Scientist: Which surface of the target, a GxxExxY protein from the Parcubacteria group, does this nanobody cover? Both chains are numbered sequentially, without antibody numbering.

Target: MTIYTKKGEQILYEKESYVLRGLFMKIYNEIGPGIKESVYVKALIQEFKENNILFENEKNIKIIRKGEVIGKFRVDFLVYNKIIIEIKALEFLPAVSQRQLQTYLSGSVYRLGFLVNFGGNKLEIIRKINDKAKRLALL

Starting binder: QVQLVESGGGLVQPGGRLRLSCAASGFTSSIDLMQWYRQSPGTERELVAAINLKRGTTDYGDSVKGRFTISRDNAKTTVYLEMNSLKPEDTATYYCSAFAPFNRYWGRGTQVTVSS

Folding the sequences together gives this model.
């Protein structure tokens, strides 16, 4: 018999998220806004290597419908084999970027994604969850 | 002329062991990270193990933790994947990958089949 606290059950990948948010903040504090997106991506690659984080960059993610692969999209990172990360370097993060991340997640087997914008006056980290992926991963 | 060549794959019974090798050649920049991936038919490619070649630190995917060990030779030109307690679900093509430092390279893969 397994006993769960309601707080613990509702925090998906809490330890991994804490580490990742720390790295996003470190990069933002060190580099700041106003640089092209590829610089932040390379800085994250450096941090993932230094912190021994499993990652893939430019990962093709399959879109699955009715049990079949019907397309794919490319994300900036897949980390820990389970968390999608999209990077932007925009002065203002448009709402369509959040909808795009949600769409990517909804069409995939992944449960958690971050959209991270380094280009604004403050670091913006948007977290999205795909509840549909629960059914693909559960008993 | 950059090359990653995997070897050591084969057919093995459940509970068995295999050792995979990945030999790197032709690199002019230092390789600083090497990884093992695997892919079974009908699944997405899965990151299995990683070794930081500067620090010697390692990490593993949850599905293989405690059963697989990644290591390197003294010259840092070959990495190994020791696979113990093999299960049918470990059946896959195993790929080696390397970073030098921002360019990623892939091997051709070696087949591992775990079957009774």
């Amino acid at each position: 018999m397994t006993i769960y606290t309601k707080k613990g059950e509702q925090i998906l990948y809490e330890k991994e998220s804490y580490v990742l948010r720390g790295l996003f903040m470190k990069i933002y504090n060190e580099i700041g806004p106003g640089i092209k997106e590829s610089v932040y991506v390379k800085a994250l690659i450096q941090e993932f290597k230094e912190n021994n984080i499993l990652f893939e960059n430019e990962k093709n993610i399959k879109i699955i419908r009715k049990g079949e692969v019907i397309g794919k999209f490319r994300v900036d990172f897949l980390v820990y084999n389970k968390i999608i990360i999209e990077i932007k370097a925009l002065e203002f993060l448009p709402a369509v970027s959040q909808r795009q991340l949600q769409t990517y997640l909804s069409g995939s087997v992944y449960r958690l994604g971050f959209l991270v914008n380094f280009g604004g006056n403050k670091l913006e980290i948007i977290r999205k969850i795909n509840d549909k992926a629960k059914r693909l991963a559960l008993l | 002329q950059v090359q990653l060549v995997e070897s050591g794959g084969g057919l093995v019974q459940p509970g068995g062991r295999l050792r995979l090798s990945c030999a790197a050649s032709g690199f002019t920049s230092s390789i600083d990270l090497m990884q093992w991936y695997r892919q079974s038919p009908g699944t997405e490619r899965e990151l299995v193990a990683a070794i930081n070649l500067k620090r010697g630190t390692t990490d593993y995917g949850d599905s293989v933790k405690g059963r697989f060990t990644i290591s390197r030779d003294n010259a840092k030109t070959t990495v190994y994947l020791e696979m113990n307690s093999l299960k049918p679900e470990d059946t896959a093509t195993y790929y080696c990958s390397a970073f030098a430092p921002f360019n990623r390279y892939w091997g051709r893969g070696t087949q591992v089949t775990v079957s009774s």

Colleague: It covers a helix, the loop and strand that follow, and a few neighbouring residues. Binder Asp32, Leu33 and Phe99 gather around target Lys49 on the helix, the latter two also touching target Phe55 on the strand. The binder's framework lies further along that strand. All structures and outcomes here come from computation, and none is measured.

Scientist: What's the predicted effect of F99W on binding?

Colleague: Strongly negative. Binder Phe99, in CDR3, rests against target Lys49 and Phe55, whereas the tryptophan variant has no reliable placement. The larger ring may be hard to accommodate in this particular sequence.

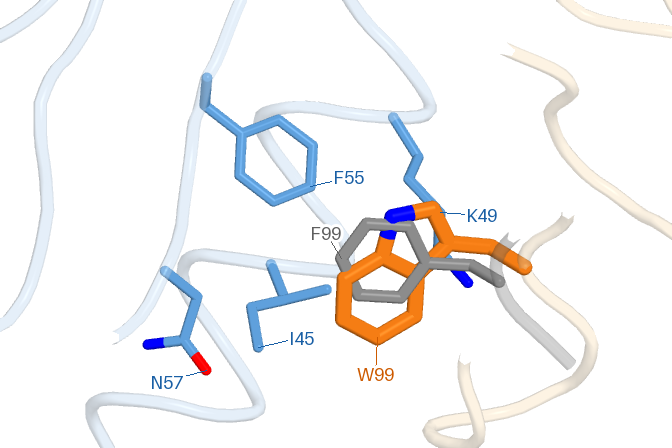
F99W is shown with the old side chain gray, the new one orange, and target Ile45, Lys49, Phe55 and Asn57 blue. The close-ups each come from a single predicted structure, whose polar contacts are dashed; only those that persist from model to model count as bonds in the text.

Scientist: Does R55K/P101G make this a better binder?

Colleague: Yes, it's predicted to, and it becomes the running best. In CDR2, arginine's salt bridge to target Glu50 gives way to a hydrogen bond from lysine to that residue's backbone. In CDR3, glycine keeps proline's backbone hydrogen bond to target Lys49. Binder Arg45 gains a salt bridge to target Glu56 but nears the like-charged Lys59, while binder Leu33 loses target Lys49 and binder Glu44 its bond to target Tyr110. Neither swap can be credited alone.

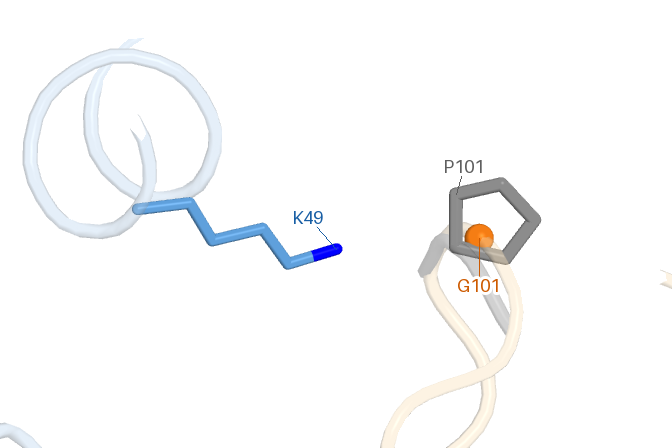
P101G is shown beside target Lys49.

Scientist: Does adding T57Y represent an improvement?

Colleague: No; predicted binding is about the same. Binder Thr57, in CDR2, only grazes target loop residue Asn52. Tyrosine makes fuller contact without evident benefit, so threonine stays.

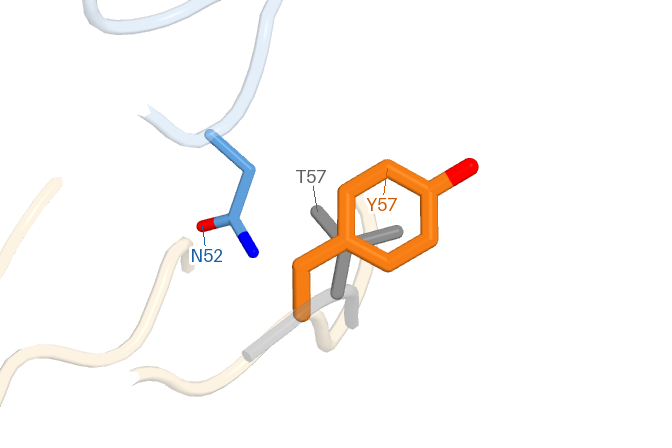
T57Y is shown beside target Asn52.

Scientist: And the effect of T57L?

Colleague: Neutral, as modelled. Leucine also settles against target Asn52, a polar residue that probably offers little reward for hydrophobic contact.

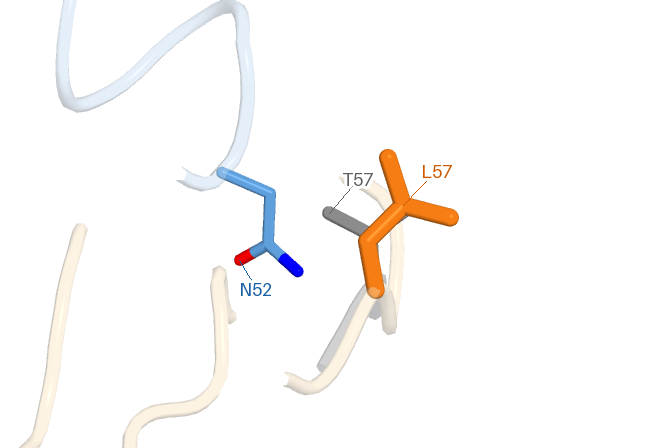
T57L appears next to target Asn52.

Scientist: Does L33F/F102S make a better binder?

Colleague: No, a far worse one by prediction. Binder Leu33, in CDR1, touches target Phe55, and binder Phe102, in CDR3, covers Lys42, Ile45 and Gln46 on the target helix. The variant yields no trustworthy complex. Serine may leave that patch bare, but either swap could be responsible.

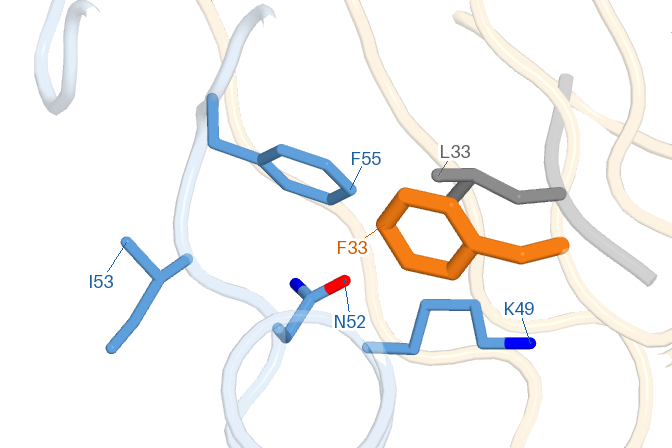
L33F is shown with target Lys49, Asn52, Ile53 and Phe55.

Scientist: Is the L33G variant an improvement?

Colleague: No, a large predicted regression. Glycine removes the side chain that meets target Phe55, and the binder's placement becomes uncertain. That suggests this position needs some bulk.

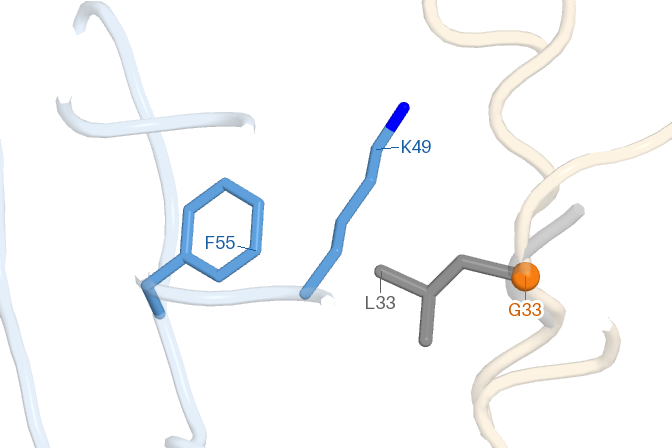
L33G is laid onto the earlier design's pose, beside target Lys49 and Phe55.

Scientist: What does D32N/F99W do to binding?

Colleague: The computed effect is strongly negative. Binder Asp32, in CDR1, forms a salt bridge with target Lys49, which neutral asparagine cannot do. The ring against target Lys49 and Phe55 changes too, and no dependable structure emerges to help separate the effects.

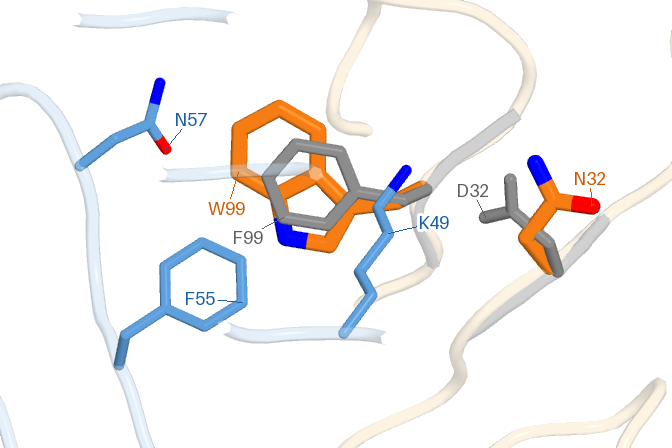
D32N/F99W is laid onto the earlier design's pose, near target Lys49, Phe55 and Asn57.

Scientist: Does R104F make it bind better?

Colleague: No, it's expected to bind far worse. Binder Arg104, in CDR3, hydrogen-bonds to Asn57 on the target strand. Phenylalanine's ring cannot make that bond, which may be why the variant finds no convincing fit.

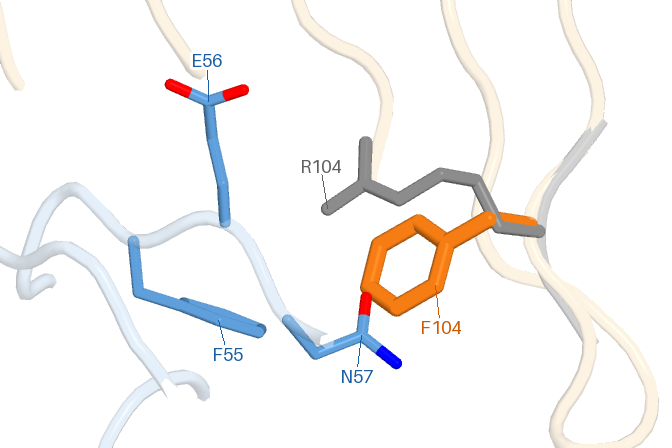
R104F is laid onto the earlier design's pose, beside target Phe55, Glu56 and Asn57.

Scientist: Does D32Y/F102S represent an improvement?

Colleague: No, a large regression in predicted binding. It removes both the charge paired with target Lys49 and the ring covering the target helix, leaving the complex unresolved. Both variants containing F102S fare badly, though neither isolates it.

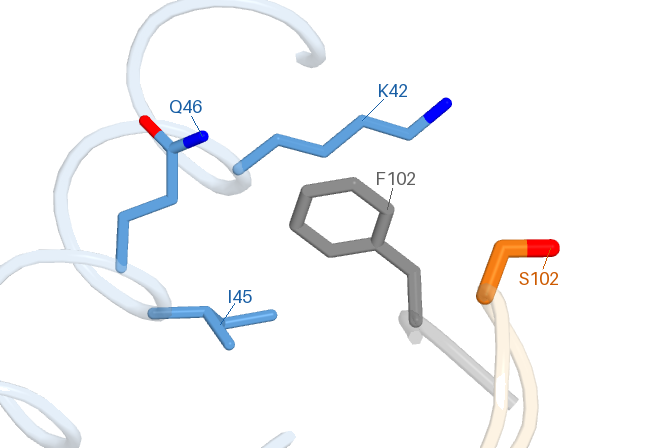
F102S is shown with target Lys42, Ile45 and Gln46.

Scientist: What's the effect of T57Q?

Colleague: Neutral, in the prediction. Glutamine lies against target Asn52, which threonine only brushes. Aromatic, aliphatic and polar replacements all come out alike, so this position seems tolerant.

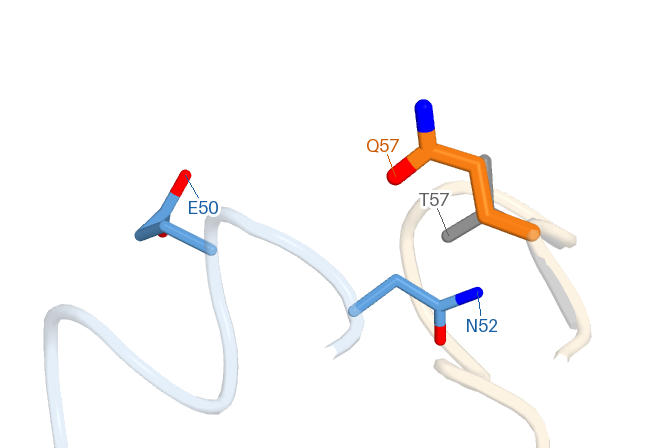
T57Q appears with target Glu50 and Asn52.

Scientist: Does T58I/F99I give a better binder?

Colleague: No, a much worse one, as computed. Binder Thr58, in CDR2, bonds through its backbone to target Asn52, and binder Phe99 contacts target Lys49 and Phe55. The variant cannot be placed with confidence. Losing the aromatic ring is a plausible cause, but T58I may contribute.

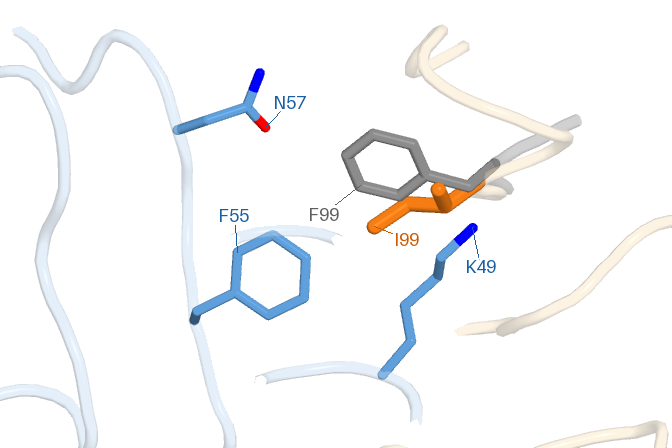
F99I is shown with target Lys49, Phe55 and Asn57.

Scientist: Is G101Q/F102L an improvement?

Colleague: No, a steep predicted regression. Binder Gly101 and Phe102 hold the target helix through a backbone bond and ring packing, and the variant has no clear docking position. Glutamine might restrict the loop, or leucine might cover the helix less well.

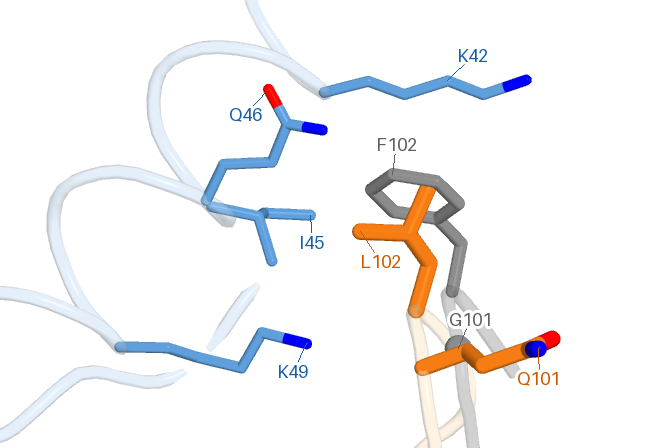
G101Q/F102L is shown with target Lys42, Ile45, Gln46 and Lys49.

Scientist: What's the predicted effect of L33Y?

Colleague: Positive, and it joins R55K/P101G in the running best. Tyrosine keeps leucine's contact with target Phe55, adds packing against Lys49 and hydrogen-bonds to the backbone of target Ile53. A hydroxyl-tipped ring seems to suit this nonpolar patch edged by backbone. Binder Glu44 also regains its bond to target Tyr110, and binder Thr57 settles against target Asn52.

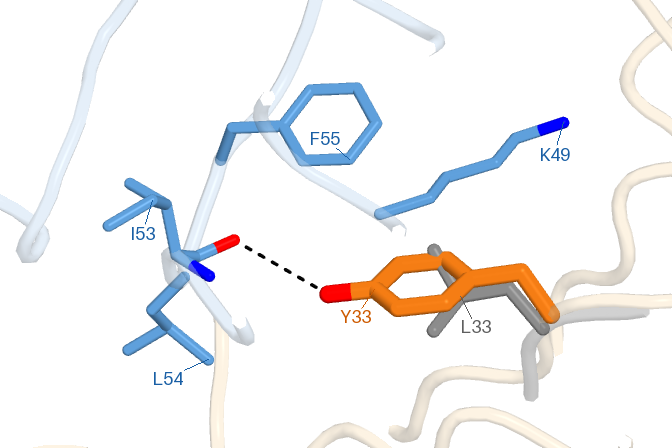
L33Y is shown with target Lys49, Ile53, Leu54 and Phe55.

Scientist: Does T58L make that a better binder?

Colleague: No, a worse one, as modelled. The backbone bond to target Asn52 survives. Binder Tyr37 gains a bond to the backbone of target Phe55, while binder Glu44 loses its bond to target Tyr110. That exchange doesn't clearly explain the decline.

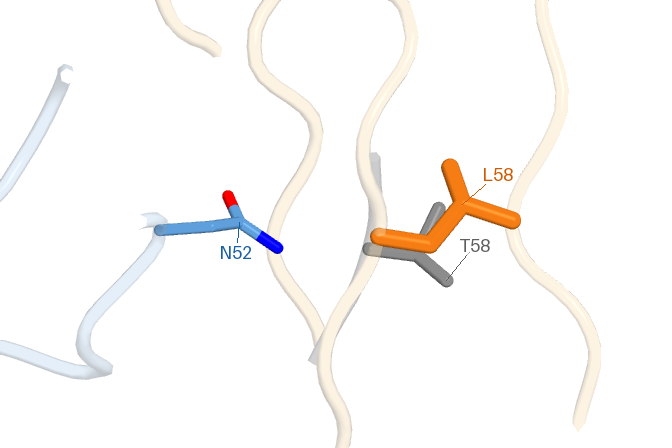
T58L appears beside target Asn52.

Scientist: Does D32N/Y33W represent an improvement?

Colleague: No, a predicted regression. Asparagine trades the salt bridge with target Lys49 for a bond to its backbone. Tryptophan leaves target Lys49 and Phe55 for Asn52, Ile53 and Leu54 in the target loop. The binder shifts, gaining some framework contacts but losing others, as well as its Gln35 bond to the backbone of target Phe55.

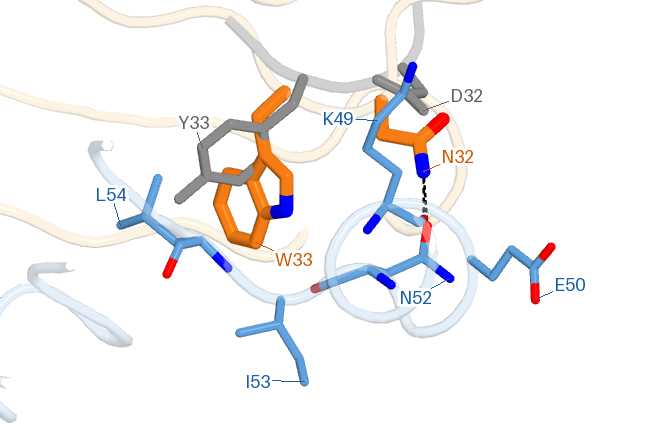
D32N/Y33W is shown with the old binder laid onto the new pose, near target Lys49, Asn52, Ile53 and Leu54.

Scientist: What's the effect of F99W on the current running best?

Colleague: Positive, by prediction, so it's carried forward. Tryptophan keeps target Lys49 and Phe55 and also reaches Ile45 and Asn57, spanning more of helix and strand, although binder Arg45 loses its salt bridge to target Glu56. The same swap does badly in the starting sequence, so context matters. Binder Tyr33 may help seat the ring, but R55K/P101G could matter too.

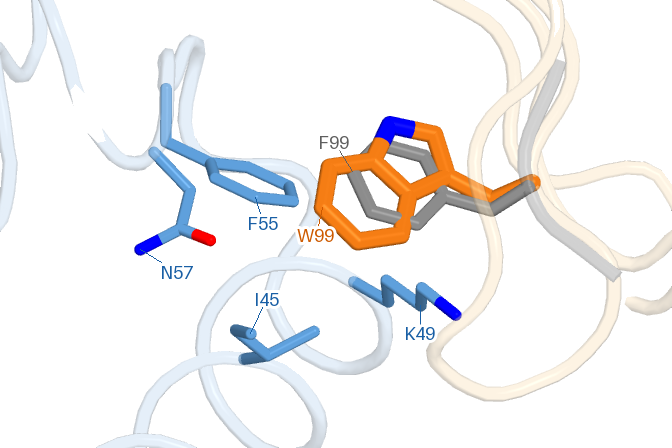
F99W is shown with target Ile45, Lys49, Phe55 and Asn57.

Scientist: Does D32Y/I51L make a better binder?

Colleague: No, a far worse one is predicted. The salt bridge to target Lys49 disappears and the binder docks differently, with its Tyr32 against target Ile35 and bonded to the backbone of target Ile31. Binder position 51, in CDR2, makes no consistent target contact with either side chain, though an indirect effect is possible.

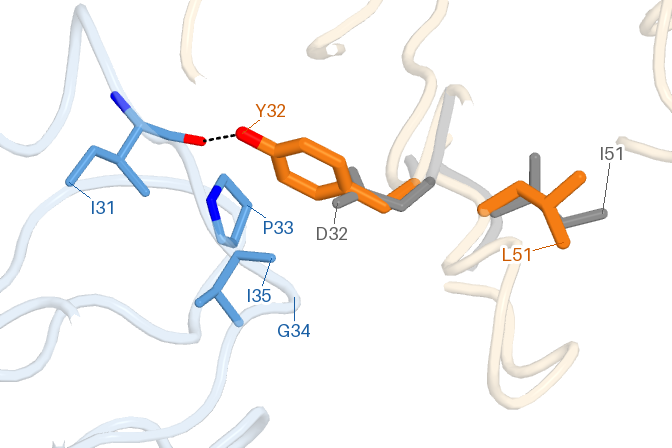
D32Y/I51L is shown with the old binder laid onto the new pose, near target Ile31, Pro33, Gly34 and Ile35.

Scientist: Is D32I/K55A an improvement?

Colleague: No, a large computed regression. In the running best, binder Asp32 and Lys55 form salt bridges with target Lys49 and Glu50, respectively. Nonpolar replacements can form neither, which probably explains why no credible complex emerges.

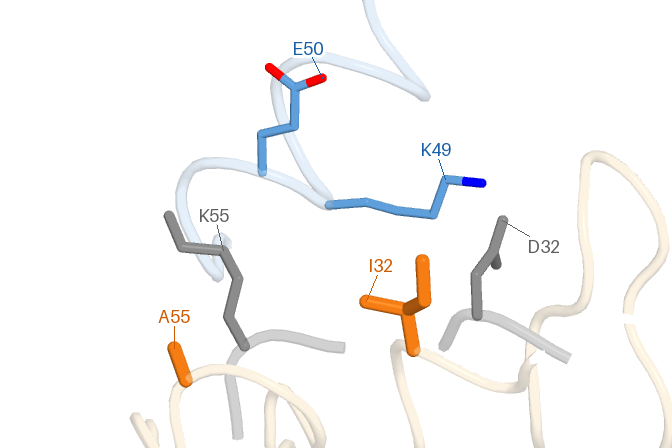
D32I/K55A is shown with target Lys49 and Glu50.

Scientist: Which design is best overall?

Colleague: The one carrying L33Y/R55K/F99W/P101G. It has a confidently modelled interface and is predicted to bind far better than the start.

Final binder: QVQLVESGGGLVQPGGRLRLSCAASGFTSSIDYMQWYRQSPGTERELVAAINLKKGTTDYGDSVKGRFTISRDNAKTTVYLEMNSLKPEDTATYYCSAWAGFNRYWGRGTQVTVSS

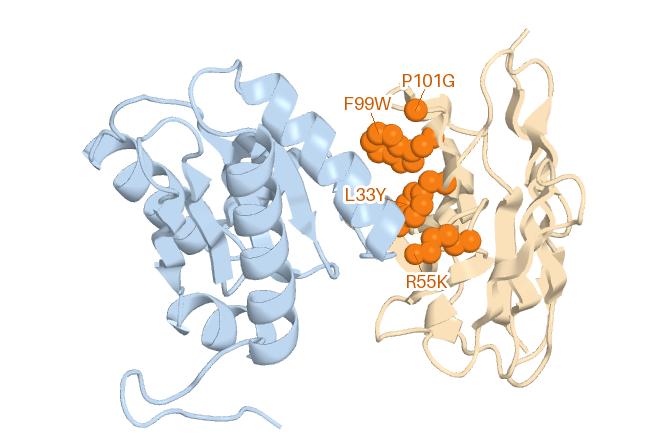
The final complex has the target pale blue, the binder pale orange, and side chains that differ from the start as orange spheres.

Scientist: So what does this target want from a binder?

Colleague: The predictions favor aromatic rings around target Lys49 and Phe55: binder Tyr33, which also bonds to the target backbone, and Trp99, once the other retained swaps are present. They favor complementary charges at the helix, with binder Asp32 facing target Lys49 and binder Lys55 facing target Glu50. In CDR3, Gly101 supplies a backbone bond, Phe102 covers the helix and Arg104 bonds to the strand. The evidence for binder positions 32, 55, 101 and 102 comes only from paired swaps.

They disfavor stripping the side chain from binder position 33, putting leucine at 58 or phenylalanine at 104, and every tested combination that replaces Asp32 or Phe102. A larger side chain at binder position 57 adds contact but no predicted gain in binding.